# Designing a minibinder for a Roadblock/LAMTOR2 domain

The target is a Roadblock/LAMTOR2 domain-containing protein from Gammaproteobacteria. Its binding site combines a partly nonpolar helical surface with neighboring acidic loops.

Target sequence: MAENKVSVLTPKVIKLAAARELDKLMSVATGIESAVLTTEDGFEVAFKSTDETVDPSKLAAMASSLSAISNMSICETNLGTEYNSIIIESDKGYIVIMDIDNEAFPMILNVVASKNAVLGQILYHARAVVDAFNSKV

Starting binder, 63 residues: DSRRRLRELLEEVRELARRVGPGSFKGHFLSFMLRMAQIYIDKGKDDVAIRKLTVYLRVAERL

Backbone model:
Amino acid sequence: MAENKVSVLTPKVIKLAAARELDKLMSVATGIESAVLTTEDGFEVAFKSTDETVDPSKLAAMASSLSAISNMSICETNLGTEYNSIIIESDKGYIVIMDIDNEAFPMILNVVASKNAVLGQILYHARAVVDAFNSKV
Amino acid sequence: DSRRRLRELLEEVRELARRVGPGSFKGHFLSFMLRMAQIYIDKGKDDVAIRKLTVYLRVAERL
């Protein structure tokens, strides 16, 4: 028995729900180019993109690393133990990363959007995805 | 036993931090892992501490 191994297998129901939530996100928010839901250690759970050349495994790995480093930054500056969101702005667009603190199946949402997106709308709709998976209430 | 697993993970991180040294980014991240784990332990969330340590050791390999 692999006593120390947390289950890395994504239950089918979680994969289906994740795909459905990303479909909603892509349909309701203007300017989102891709989105991935990933495990904390960087494995894809669901992925949607307008650009077929985007590699979801790279997005998942980046989300994992940025999430961990952002928690370090929050902790080291005494702003708590966990970040709420990460926003990276460039000349061409945004990356928005949010933590899904689900006891049974924690995940990370990573959203890539063009500059014509409205950041507040991205944050609102990304938060809705997170709320769909939070196990509280 | 989750308490044994937690002790084993903490010692693994401490030993790695010792070898890497405190002056590098990787060293700072390993030290953060110890502080983070203690916060969850103090909250009675040993399983979360184990999960975070396990995941963050993999992240540290990428640093």
């Amino acid at each position: 028995m692999a006593e120390n191994k947390v289950s890395v297998l994504t239950p089918k129901v979680i994969k289906l729900a994740a795909a459905r939530e990303l479909d909603k996100l892509m349909s309701v928010a203007t300017g989102i180019e891709s989105a991935v839901l990933t495990t904390e250690d960087g494995f894809e759970v669901a992925f949607k993109s307008t650009d077929e050349t985007v590699d979801p495994s790279k997005l998942a790995a980046m989300a994992s690393s940025l999430s961990a480093i952002s928690n370090m930054s929050i902790c080291e500056t005494n702003l708590g133990t966990e970040y709420n969101s990460i926003i990276i702005e460039s000349d061409k667009g945004y990356i928005v990363i949010m933590d899904i603190d689900n006891e049974a199946f924690p995940m990370i949402l990573n959203v890539v959007a063009s500059k014509n997106a409205v950041l507040g709308q991205i944050l609102y709709h990304a938060r809705a995805v997170v709320d769909a998976f939070n196990s509280k209430v | 036993d989750s308490r044994r697993r937690l002790r084993e993970l903490l010692e693994e991180v401490r030993e790695l931090a010792r070898r890497v040294g405190p002056g590098s980014f990787k060293g700072h991240f390993l030290s953060f892992m110890l502080r983070m784990a203690q916060i969850y332990i103090d909250k009675g969330k040993d399983d979360v501490a184990i999960r975070k340590l396990t995941v963050y050791l993999r992240v540290a390999e990428r640093l």

On binder helix 2, F25, F29 and F32 gather around target M72. On helix 3, R51, K52 and R58 form salt bridges with target E40 and D41. Residues belong to the binder unless marked as the target's.

All structures and binding effects here are computed rather than measured, and may be mistaken. Each candidate is made from the current lead and replaces it only by ranking better.

## The helical face and acidic loops

Candidate 1: What do R51K and R62Y do together?

Prediction: The pair ranks worse than the starting design. R51 pairs with target E40 and rests against target P106, while R62 hydrogen-bonds to target S64 and S65. Shorter lysine and aromatic tyrosine may not reproduce these interactions, but the variant's placement is uncertain.

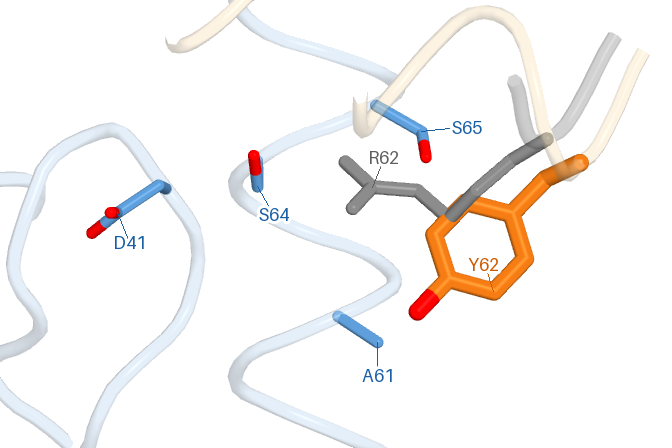
R62Y, with the old side chain gray, the new one orange, and target D41, A61, S64 and S65 blue. In every panel, a dashed line is a polar contact in that particular model; a bond that most other predictions lack is treated as absent in the text.

Candidate 2: How do H28I and D46N fare?

Prediction: They rank about the same and are not kept. Either side chain at position 28 only grazes target M72, and position 46 makes no lasting contact before or after.

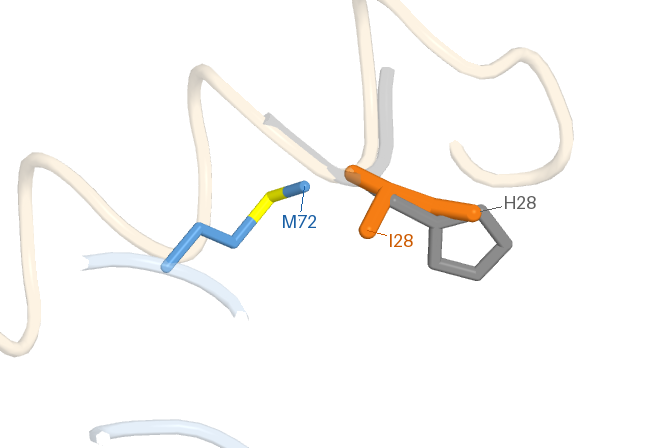
H28I beside target M72.

Candidate 3: What follows from R5T and V59I?

Prediction: The ranking is essentially unchanged. Position 5 stays out of the interface. V59 sits against target S65 and A68, whereas the larger isoleucine only brushes these and target S64. R62 also loses its hydrogen bond to target S64.

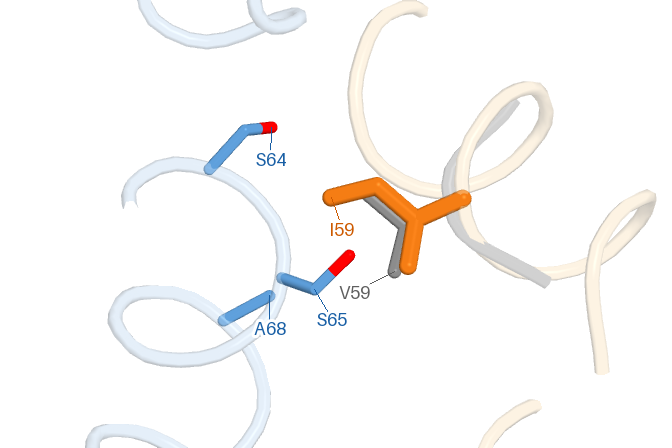
V59I near target S64, S65 and A68.

Candidate 4: What happens with R35L and R58K?

Prediction: These mutations are predicted to weaken binding. R35 only skims target E76, but R58 lies against target D41 and forms a salt bridge with it. Lysine keeps the charge without arginine's broad hydrogen-bonding tip, which may matter, although the new contacts cannot be reliably modelled.

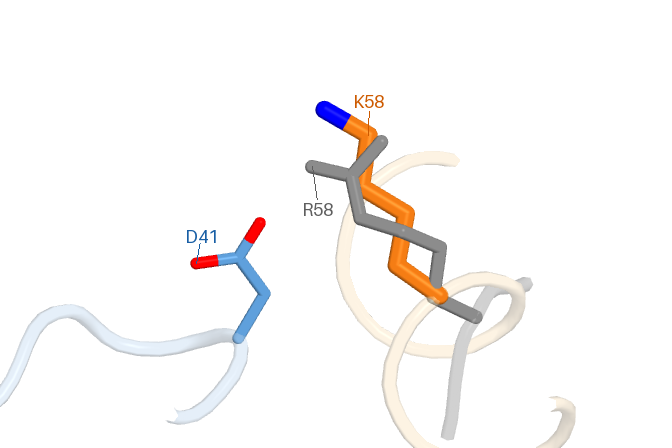
R58K beside target D41.

Candidate 5: How does F25I combine with R62Y?

Prediction: The combination ranks worse. It removes a ring that covers target I69 and M72, along with the arginine bonded to target S64 and S65. With no dependable model of the complex, and R62Y never tried alone, the blame cannot be assigned.

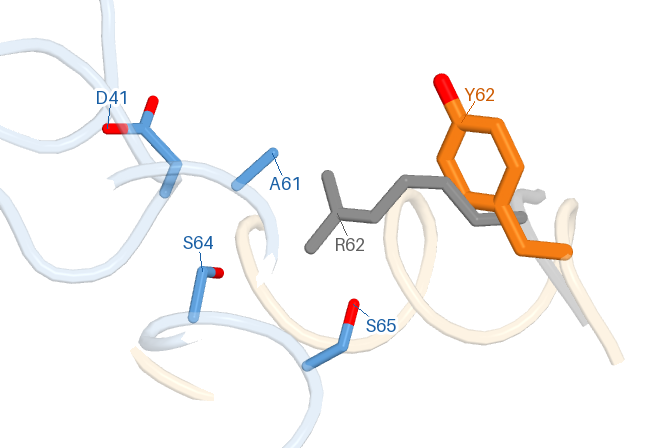
R62Y near target D41, A61, S64 and S65.

Candidate 6: What does R51Y do alone?

Prediction: It ranks about level with the current lead and is not adopted. The salt bridge to target E40 becomes a hydrogen bond, and contact with target P106 disappears. Tyrosine's hydroxyl may be an adequate substitute in this setting.

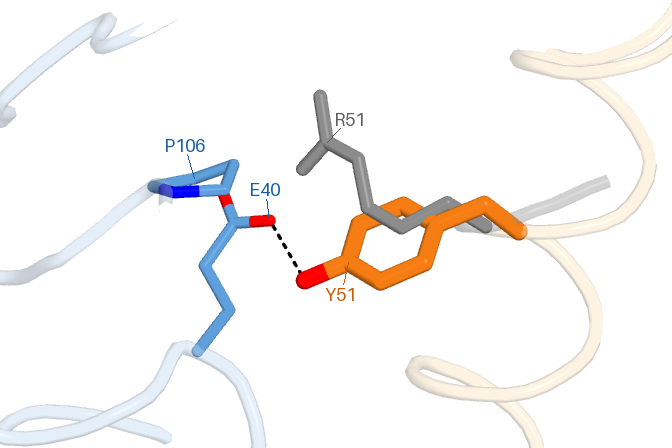
R51Y with target E40 and P106.

Candidate 7: What is the effect of K52N?

Prediction: It is predicted to impair binding. K52 forms a salt bridge with target E40, and the variant has no well-defined position on the target. Asparagine probably lacks the reach and charge that suit this acidic loop.

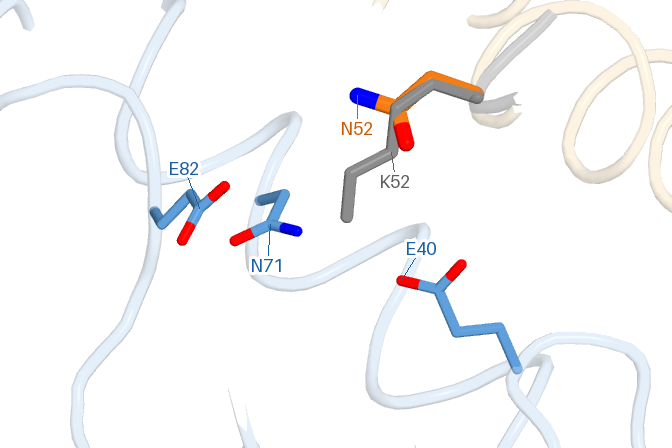
K52N overlaid on the earlier design's pose, with target E40, N71 and E82.

## Around target M72 and D41

Candidate 8: How do F29G and Y40G affect the design?

Prediction: The predicted binding is weaker, so the starting design remains the current lead. F29 covers target A68 and M72, and Y40 hydrogen-bonds to target E82. Glycine removes both side chains and may also loosen the helix, though the resulting interface is unresolved.

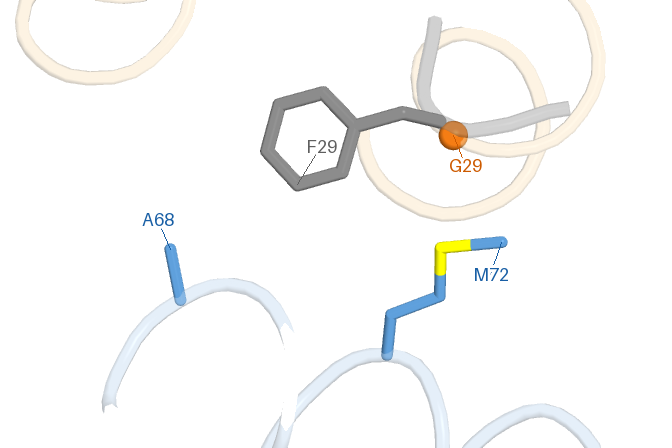
F29G overlaid on the earlier design's pose, with target A68 and M72.

Candidate 9: What does F32M change?

Prediction: It is predicted to strengthen binding and is carried forward. Phenylalanine contacts target N71, M72 and C75, while methionine contacts target I69 and M72. M33 and M36 now reach target M72, and I39 meets target C75. A flexible chain in place of a rigid ring may let helix 2 settle more fully, outweighing the lost links from Y40 to target E82 and from V59 to target A68.

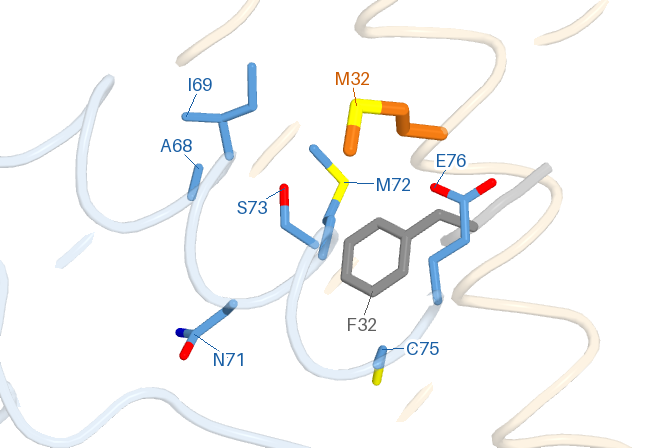
F32M among target I69, N71, M72 and C75.

Candidate 10: What comes of M33V with R58N?

Prediction: This candidate ranks worse and is dropped. M33 touches target M72, and R58 pairs with target D41. Valine may be too short for the first role, and neutral asparagine cannot form a salt bridge. The modelled arrangement is too uncertain to say more.

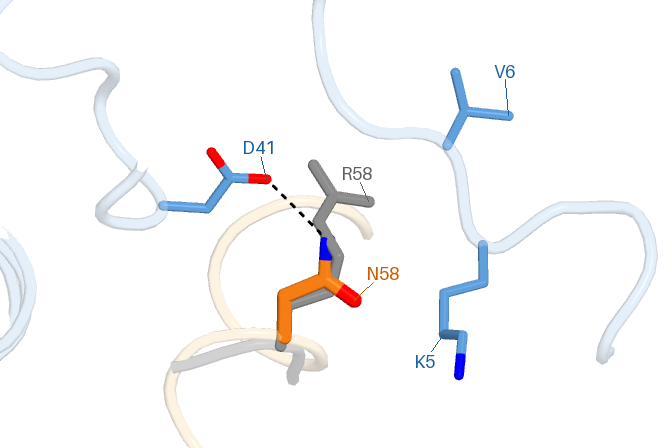
R58N with target K5, V6 and D41.

Candidate 11: How do V48K and V55A perform?

Prediction: They are predicted to improve binding, and both enter the current lead. V48 has no stable contact, but lysine forms salt bridges with target E82 and D101. Alanine keeps valine's contacts with target E40 and D41. R51 gains target D101 and P106, and Y40 bonds to target N71, while M32 loses target I69 and K52 loses a bridge to target E82. Added positive charge between acidic loops is a plausible cause, though neither mutation is tested alone.

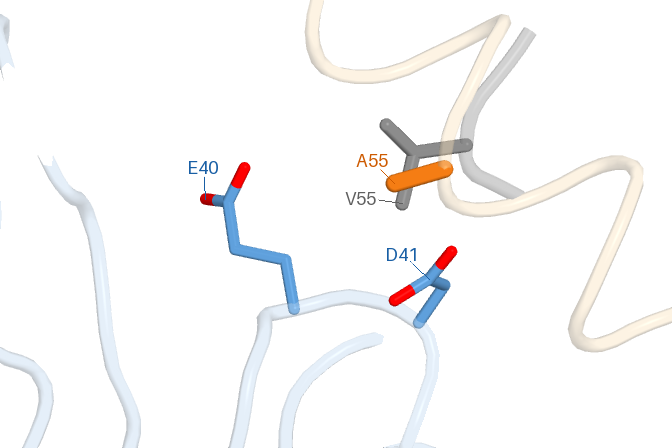
V55A beside target E40 and D41.

Candidate 12: What do M32R and A55E bring?

Prediction: They rank far worse and are discarded. Arginine puts a charge where methionine meets nonpolar target M72, and glutamate puts an acid where alanine meets target E40 and D41. Charge burial and repulsion are both plausible, but no reliable structure confirms either.

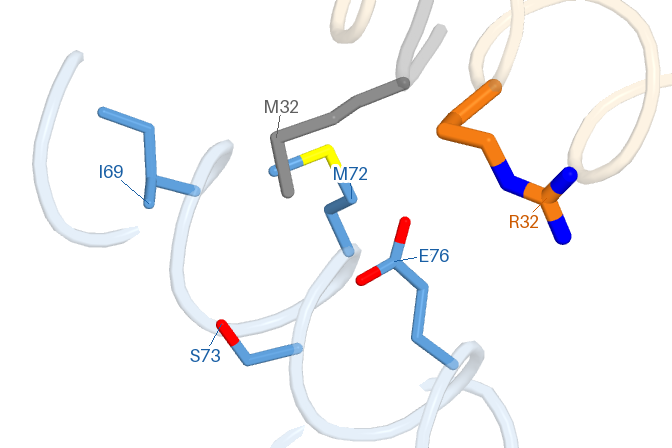
M32R near target I69, M72, S73 and E76.

## Target T81 and the surrounding surface

Candidate 13: What is the result of M36Y?

Prediction: It is predicted to boost binding and joins the current lead. Methionine touches only target M72. Tyrosine spans target N71, M72, C75 and T81 and hydrogen-bonds to the backbone of that threonine. A broad ring with a polar tip seems well suited to this junction of helix and loop. M32 also regains target I69, and Y40 shifts its hydrogen bonds to the side chains of target T81 and E82.

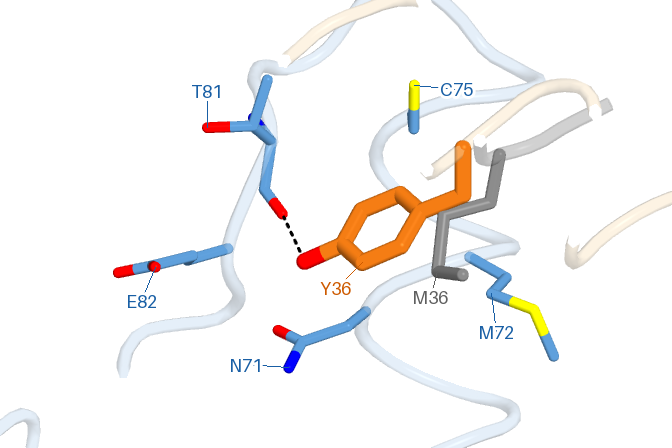
M36Y with target N71, M72, C75 and T81.

Candidate 14: How does R51Y fare in the current lead?

Prediction: Here it ranks worse, so arginine stays. R51 now bridges to both target E40 and D101, whereas tyrosine merely rests against target E40 and P106. Y40 also loses its bond to target T81. Arginine's second acidic partner may explain why a mutation tolerated in candidate 6 now has a cost.

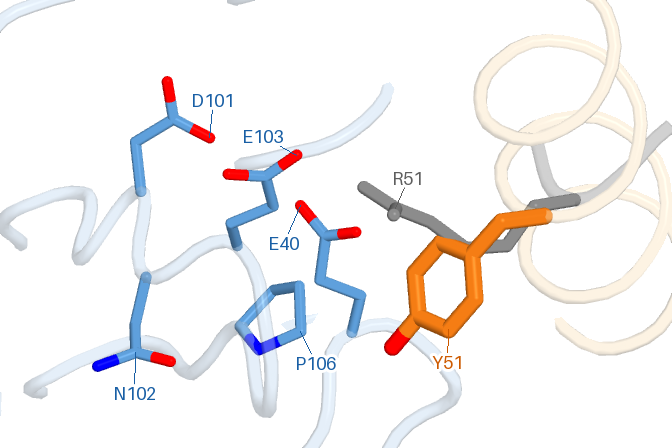
R51Y among target E40, D101 and P106.

Candidate 15: What happens when Y40L accompanies V59I?

Prediction: The predicted binding is stronger, and both mutations are kept. Leucine trades hydrogen bonds to target T81 and E82 for packing against that threonine, where K43 joins it. Position 59 shifts from target S64 and S65 to target D41 and S64. Closer fit may offset losses elsewhere, at target I69, F43 and S64. V59I appears in the neutral candidate 3 too, but the different background prevents crediting Y40L alone.

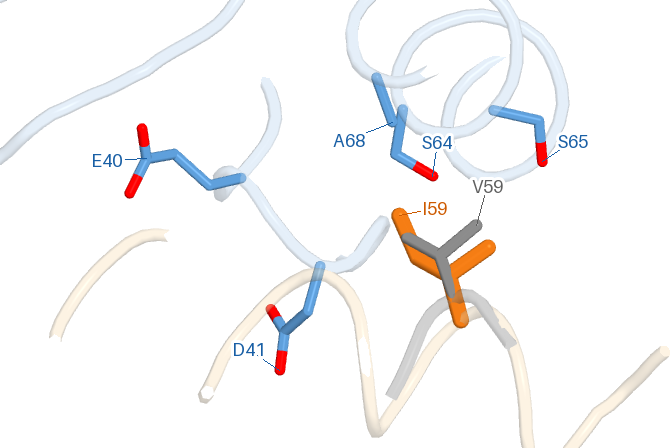
V59I near target D41, S64, S65 and A68.

Candidate 16: What do M32F and Y36M do together?

Prediction: They are predicted to diminish binding greatly and are not kept. F32 recovers target N71 and C75, but position 36 loses all steady contact, including the backbone bond to target T81. M33 leaves target M72, and I39 moves from target C75 to target T81. This fits the idea that a ring at position 32 holds its neighbors away from the target helix.

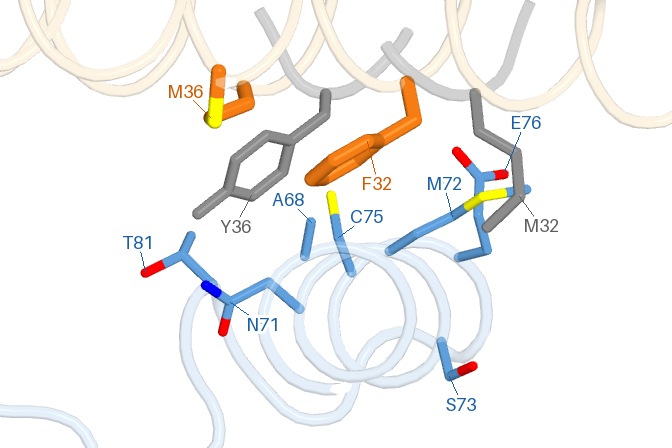
M32F and Y36M with target N71, M72, C75 and T81.

Candidate 17: What effect does R14E have?

Prediction: It ranks worse, leaving the current lead in place. Neither side chain at this helix 1 position steadily touches the target, so the contacts do not explain the result.

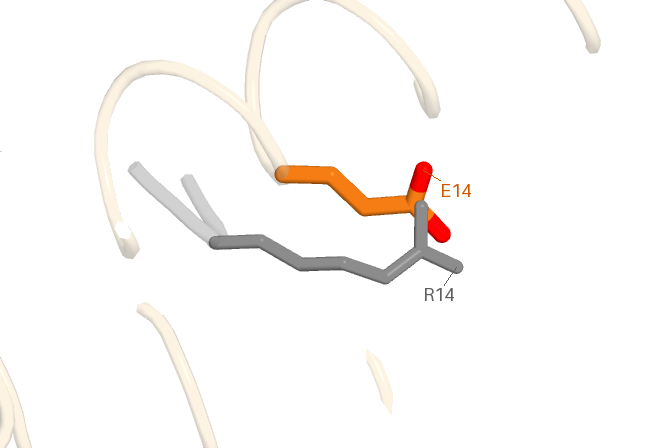
R14E, with no target residue close enough to draw.

## The whole interface

Candidate 15 is the overall best and ranks far better than the start. It carries F32M, M36Y, Y40L, V48K, V55A and V59I.

Final sequence: DSRRRLRELLEEVRELARRVGPGSFKGHFLSMMLRYAQILIDKGKDDKAIRKLTAYLRIAERL

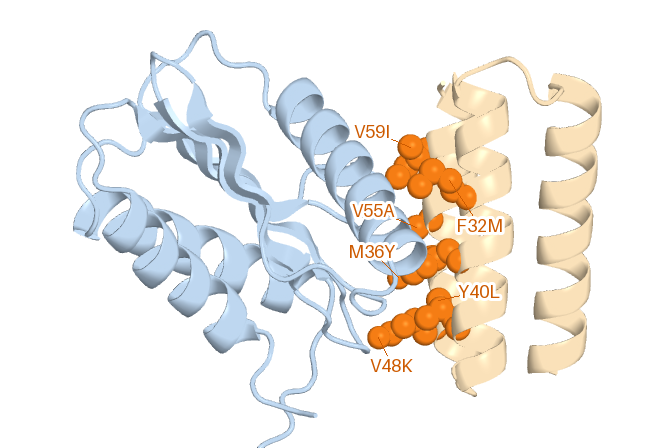
The final complex, with the target pale blue, the binder pale orange, and side chains that differ from the start as orange spheres.

On helix 2, the predictions favor a nonpolar face over target I69, M72 and C75: aromatic F25 and F29, flexible M32 and M33, and I39. Tyrosine at position 36 adds broad contact and a backbone hydrogen bond to target T81, where L40 also rests.

On helix 3, they favor long, positive side chains at positions 48, 51, 52 and 58, facing target E40, D41, E82 and D101. Small A55, nonpolar I59 and hydrogen-bonding R62 complete this face.

They disfavor removing the charge of K52, or of R51 once it has two acidic partners, and reversing that of R14. Paired mutations also suggest avoiding glycine in helix 2, a charge at position 32, an acid at 55, shorter side chains at 58 and tyrosine at 62.